Fitting a helical minibinder to Major exported protein

The site on Major exported protein consists mostly of strands, where hydrophobic side chains lie among polar groups and exposed backbone. A binder must cover the former while offering the latter partners to replace the water they lose. Here a 92-residue minibinder meets that surface with its first and third helices. All structures and binding effects below are computed, and only experiments could confirm them.

Target sequence: MAGYIFFDAIPGESTDSEHKNWINLLSVSEAISRMVQRGKSGSSRNVQSAVFDDLVCVKELDKSSPKIIESVASGKVHPVVKLDLCQSLGDKGKRLPYFQFELKNVIVTSYSFSAAVDDDGTVPTESFGMNFEEAKWTYNQYGKDGSNQGKVEATWKVEEGTT

Starting binder sequence: SRHRRLLQLKLREYSFLGFIALQMIAEASGISEELQRRYREYKRELDREFRRIVRENRGESRREVRRKLDEAGDRLLDRKIEEIMEEARRRQ

Co-folded model of the target and the binder:
Amino acid sequence: MAGYIFFDAIPGESTDSEHKNWINLLSVSEAISRMVQRGKSGSSRNVQSAVFDDLVCVKELDKSSPKIIESVASGKVHPVVKLDLCQSLGDKGKRLPYFQFELKNVIVTSYSFSAAVDDDGTVPTESFGMNFEEAKWTYNQYGKDGSNQGKVEATWKVEEGTT
Amino acid sequence: SRHRRLLQLKLREYSFLGFIALQMIAEASGISEELQRRYREYKRELDREFRRIVRENRGESRREVRRKLDEAGDRLLDRKIEEIMEEARRRQ
């Protein structure tokens, strides 16, 4: 998927018509450590609810990088962060979001830099982690004509009892 | 070995996206062992298909292999989501 993330305080370099000045992402993932944990007998008995670790984004170095690093160092809380994961290139027309995440009260928790040196002019890559208090997930299903044919929404609150 | 980092990156991405889709369905209909089984099946299929793509395209650029992994991941993910949503509708 083509990924875009928006921090109000941290402009990126996206030129996508629906994501202008968003931050371009190479990938989004998360380590989910408790979902499959705790069967005593080796069967996949899940004795606990799933627990999200930080969301991890991978991106190429761009103008957002210094402010992302600053956000880690300061512990700044971003009230809302938006993340769109869109259809891959290959179809004509606009990129349509499959997944939309709205994250509440986000802290950028980690930053790492990685560069492979070679002759193809590859831009260095970096990753950053995010913790959040609440997330809204939206999945959009599209027909071949680009029409939205279904929508699934879910809300998950980390530490709900702390409101 | 070529494209190994890209393979690992995309496996993590689409494993996470599959988990989110299952979590959304579980919240709508309750968590079950059936959904955990479906997630494990999805991950095995994802791993098999992505390793095949990397193996068959060792001579291609990183950008071209990424494009093929994204296309395959999107198809596998969309198919799995359709299966789960269809099952959820039948339970109503």

Each round alters the running best, initially the starting binder. Residues belong to the binder unless marked as the target's.

Problem 1. F16, in helix 1, rests against target V28, S29, E30, L55 and F101. What does F16N do?

Solution. Predicted binding is reduced, and F16 stays. The variant cannot be placed reliably on the target. Small, polar asparagine probably cannot replace the ring's cover of this largely hydrophobic patch.

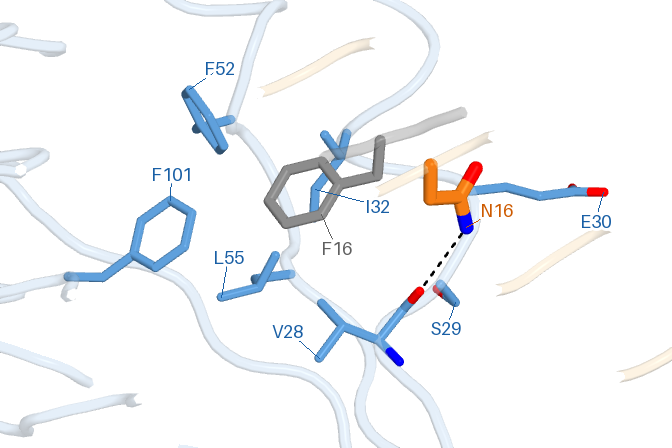
F16N, with the old side chain gray, the new one orange, and target residues including V28, L55 and F101 blue. These views use one predicted model apiece and draw its polar contacts as dashes; the text goes by what most predictions agree on, which may be fewer bonds.

Problem 2. E82, in helix 3, hydrogen bonds to target Q141. How does the shorter acid of E82D compare?

Solution. It is superior by the score and joins the running best. D82 keeps the same bond, so the contacts do not explain the gain, though a shorter side chain may lose less freedom on binding.

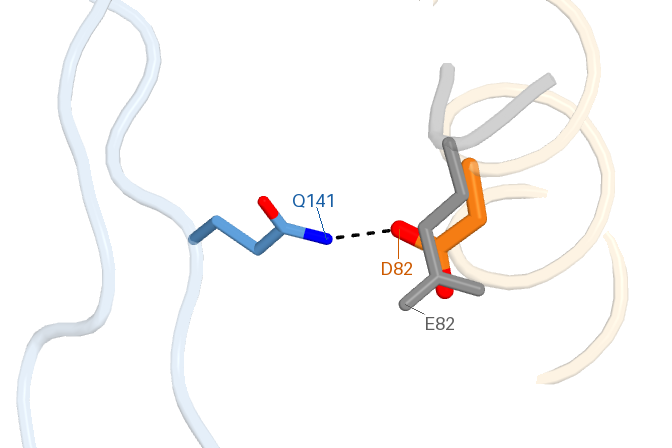
E82D beside target Q141.

Problem 3. L17, in helix 1, touches target M1, L85 and F99. What follows from L17W?

Solution. The change is predicted to destabilize the complex and is dropped. Tryptophan reaches target V28 and F101 and bonds to the former's backbone, but leaves target F99. The binder shifts, and F16 and M24 lose some packing while I25 gains some. The larger ring seems to fit only by displacing its helix.

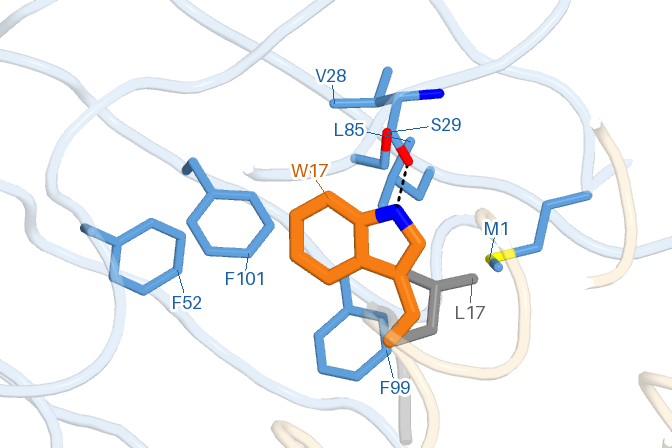
L17W among target M1, V28, L85, F99 and F101.

Problem 4. F19, in helix 1, lies against target F52 in the running best. What happens with F19K?

Solution. Predicted binding is improved, and the change is kept. K19 forms a salt bridge with target E30, suggesting that a complementary charge is worth more here than aromatic packing. Elsewhere, R2 pairs with target D120 and M24 reaches target A154, which may contribute.

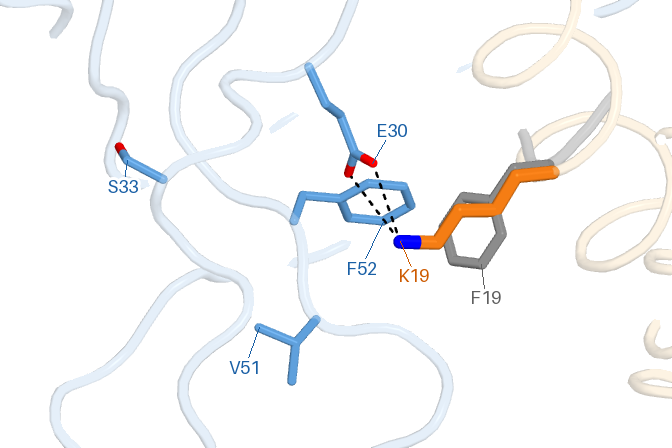
F19K with target E30 and F52.

Problem 5. L17 now contacts target M1 and F99. How does the more flexible side chain of L17M fare?

Solution. This variant is inferior by the score, so leucine remains. Methionine keeps both partners and adds target L85, but M24 and L77 lose contacts and the R2 salt bridge disappears. As with tryptophan, extra local contact may come at the expense of the wider fit.

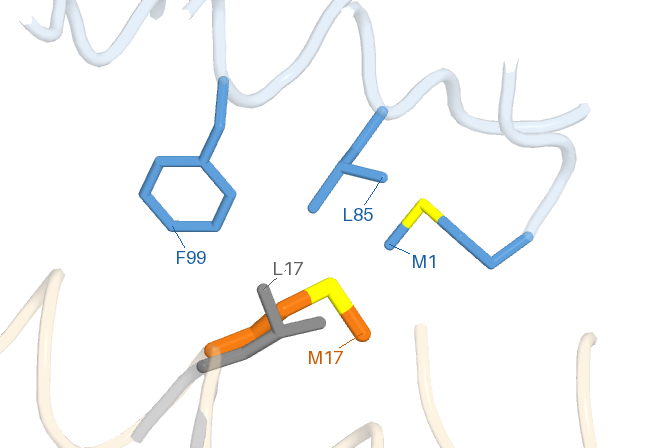
L17M near target M1, L85 and F99.

Problem 6. K10, in helix 1, donates a hydrogen bond to the backbone of target L26. What is the effect of K10F?

Solution. It reduces predicted binding and is discarded. Phenylalanine finds no lasting partner, and Y14 also loses its bond to the backbone of target M1. The likely cause is that the ring has no donor to offer a backbone carbonyl.

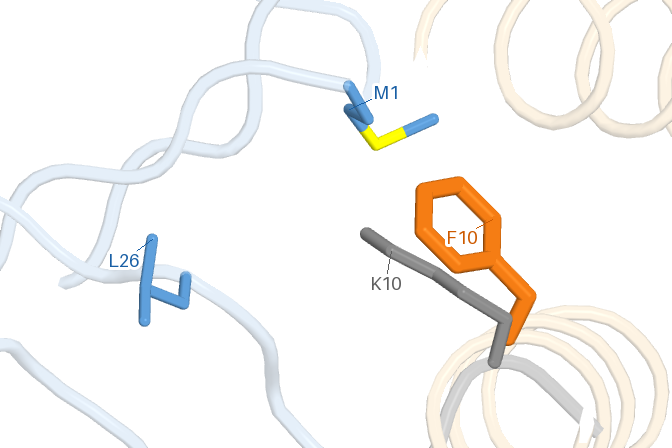
K10F with target M1 and L26.

Problem 7. I25, in helix 1, leans on target V152. What does I25R bring?

Solution. The complex is predicted to be destabilized, and I25 is retained. Arginine makes no consistent contact with the target, so a useful hydrophobic contact is probably traded for an unpartnered charge.

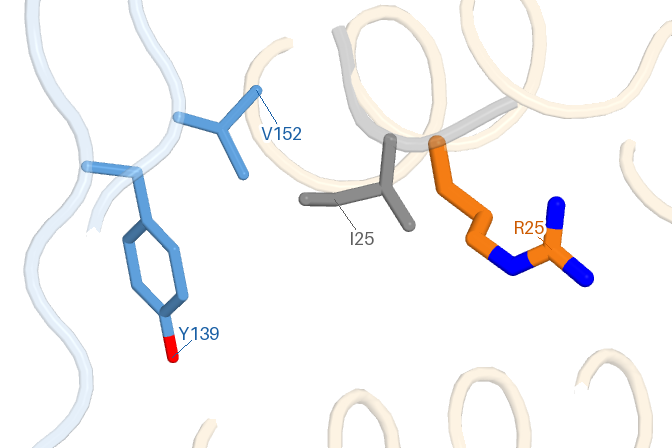
I25R near target Y139 and V152.

Problem 8. K10 still bonds to the backbone of target L26. How does the compact side chain of K10V perform?

Solution. Predicted binding is greatly reduced, and lysine stays. No dependable bound arrangement emerges. Like phenylalanine, valine cannot supply the hydrogen bond. Its weaker preference for helices might add to the cost, but the contacts cannot say why this loss is larger.

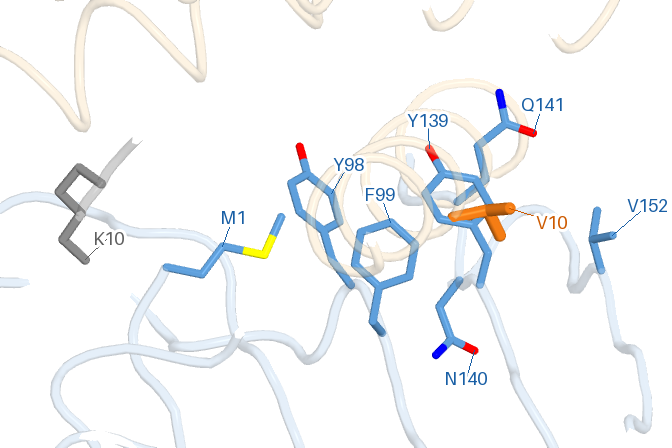
K10V laid onto the earlier design's pose, with target residues including M1, Y98 and F99.

Problem 9. F16 covers target V28, L55 and F101 and also touches target S29 and E30. What results from F16K?

Solution. The variant is far inferior by the score and is set aside. Its position on the target is uncertain. Although an acid is nearby, lysine would probably have to bury its charge among hydrophobic groups while giving up the ring's broad surface.

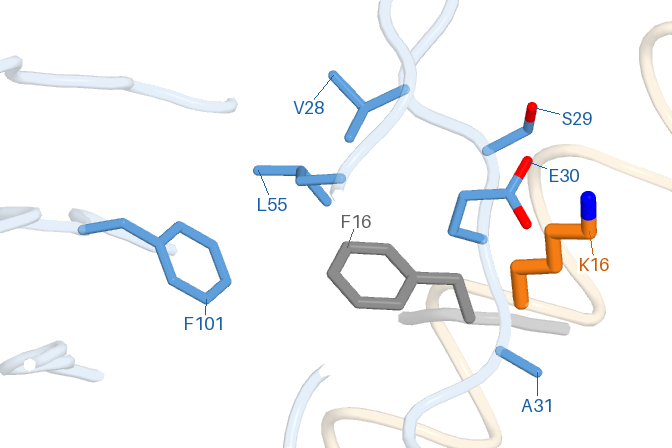
F16K with target V28, E30, L55 and F101.

Problem 10. D74, in helix 3, touches target M1 and hydrogen bonds to the backbone of target S88. How does D74I compare?

Solution. It is predicted to stabilize the complex and is carried forward. Isoleucine settles against target Q87 and Y98. Meanwhile, Y14 switches its hydrogen bond from target M1 to target Y98, L17 reaches target F101, and I20 reaches target F99. Nonpolar packing may repay the lost bond, especially as no carboxylate now has to shed water here.

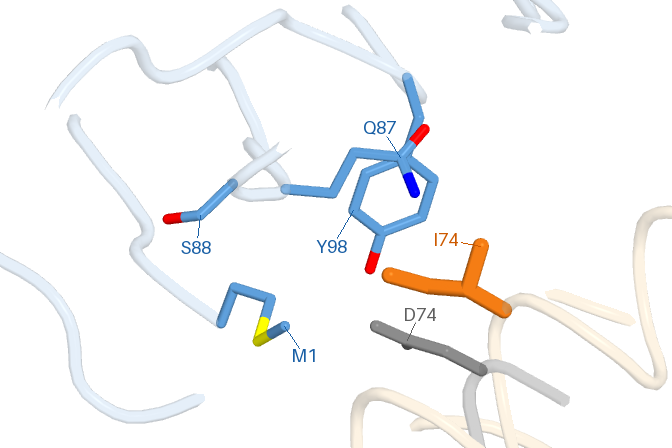
D74I among target M1, Q87, S88 and Y98.

Problem 11. M24, in helix 1, spans target F99, W137, T138, V152, E153 and A154. What does M24I do?

Solution. Predicted binding is reduced, so methionine is kept. Of those partners, isoleucine holds only target W137 and A154, while adding target W156. A shorter, branched side chain apparently cannot follow this surface as methionine does.

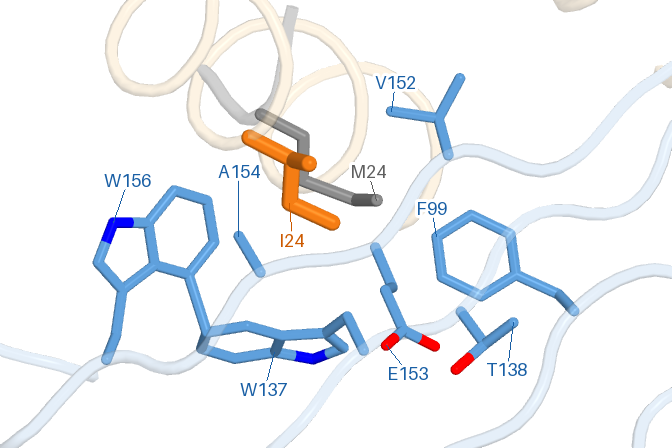
M24I with target W137, V152, A154 and W156.

Problem 12. In helix 1, K10 bonds to target L26, Q23 touches target F52, and M24 fills the patch around target W137. What comes of K10M+Q23W+M24W?

Solution. Together they are predicted to destabilize the complex severely, and none is adopted. No trustworthy placement is found. Loss of the lysine donor and crowding by the tryptophans are both plausible, but this round cannot separate them.

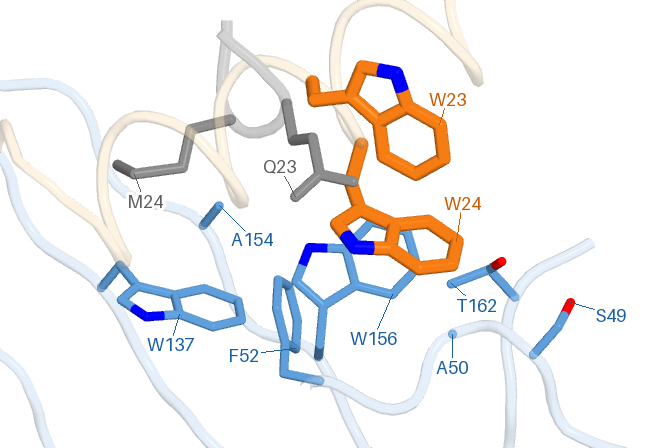
Q23W+M24W laid onto the earlier design's pose, near target F52, W137 and W156.

Problem 13. D78, in helix 3, hydrogen bonds to target Y139 and Q141. What is the effect of D78H?

Solution. The result is superior by the score and becomes the running best. Histidine bonds to target Q87 and Y139 and lies against target Y98 and Y139. Its polar ring probably suits these tyrosines by combining packing with hydrogen bonding. Farther away, E13 gains a bond to the backbone of target V28.

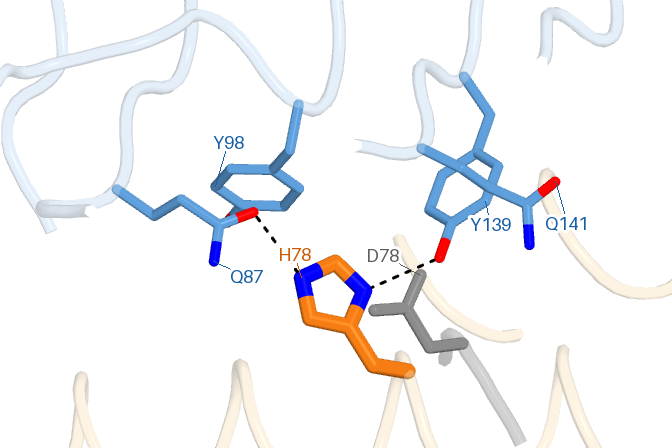
D78H among target Q87, Y98, Y139 and Q141.

Problem 14. F16 covers the patch around target L55, while in helix 3 I81 touches target Y139 and M85 touches target Q141. How does F16Y+I81T+M85R fare?

Solution. Predicted binding is improved, and all three are kept. Y16 preserves the ring's contacts except with target V28. T81 both touches and hydrogen bonds to target Y139, and R85 bonds to target Q141. Adding polar partners while keeping a ring may explain the gain, though no single change can be credited.

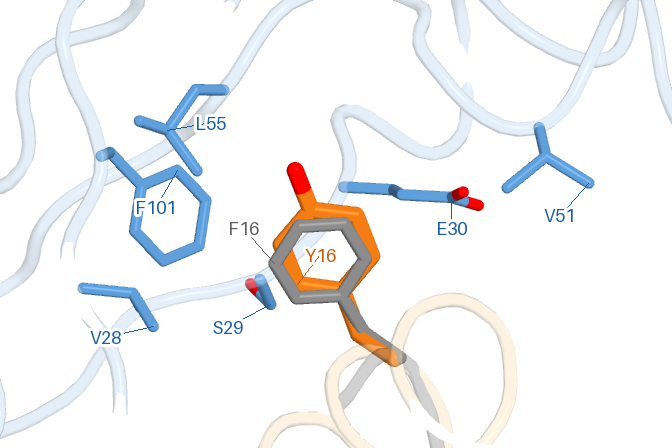
F16Y with target S29, E30, L55 and F101.

Problem 15. Q23, in helix 1, now has no persistent target contact. What happens with Q23A?

Solution. Predicted binding is essentially unchanged, and the running best keeps Q23. Alanine also finds no partner, suggesting that this side chain contributes little. R12 loses contact with target S29 at no evident cost.

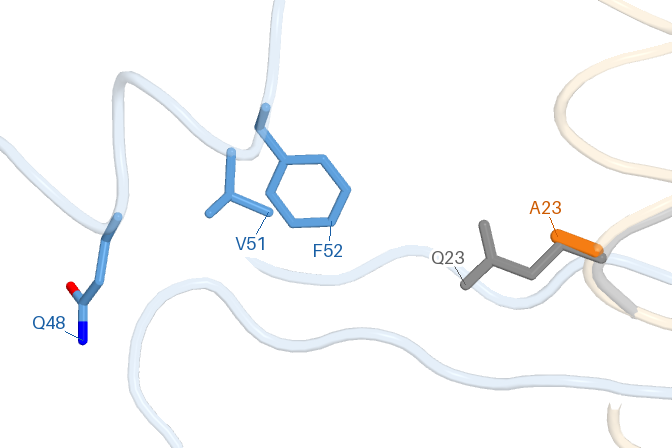
Q23A near target Q48, V51 and F52.

The best design overall comes from round 14 and carries F16Y+F19K+D74I+D78H+I81T+E82D+M85R. It is far superior to the start by the score, and its interface is predicted with confidence.

Final binder sequence: SRHRRLLQLKLREYSYLGKIALQMIAEASGISEELQRRYREYKRELDREFRRIVRENRGESRREVRRKLDEAGIRLLHRKTDEIREEARRRQ

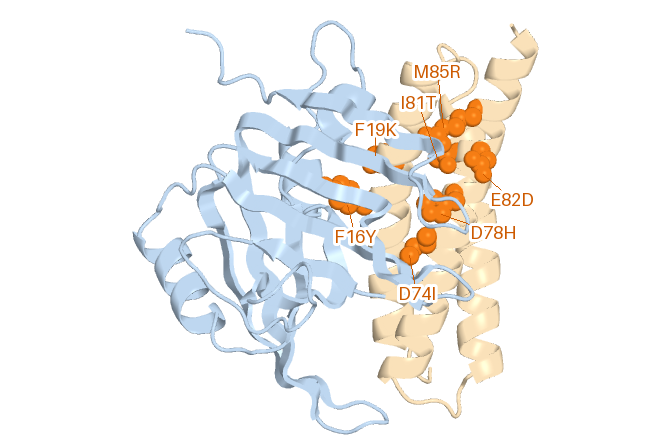
The final complex, with the target pale blue, the binder pale orange, and side chains that differ from the start as orange spheres.

On helix 1, the predictions favor a closely fitted hydrophobic face: an aromatic ring at 16 over target L55 and F101, leucine at 17, and flexible methionine at 24 between target W137 and V152, supported by I20 and I25. Lysines border this face, at 10 for the backbone of target L26 and at 19 for target E30.

On helix 3, they favor a nonpolar side chain at 74 against target Y98, histidine at 78 beside the target's tyrosines, and a short acid at 82 for target Q141. Hydrogen bonding groups at 81 and 85 also fit, though they are tested only together with Y16. The predictions argue against replacing the ring at 16 with a small polar or charged group, removing the donor at 10, putting arginine at 25, or assuming that one hydrophobic shape can stand in for another at 17 and 24.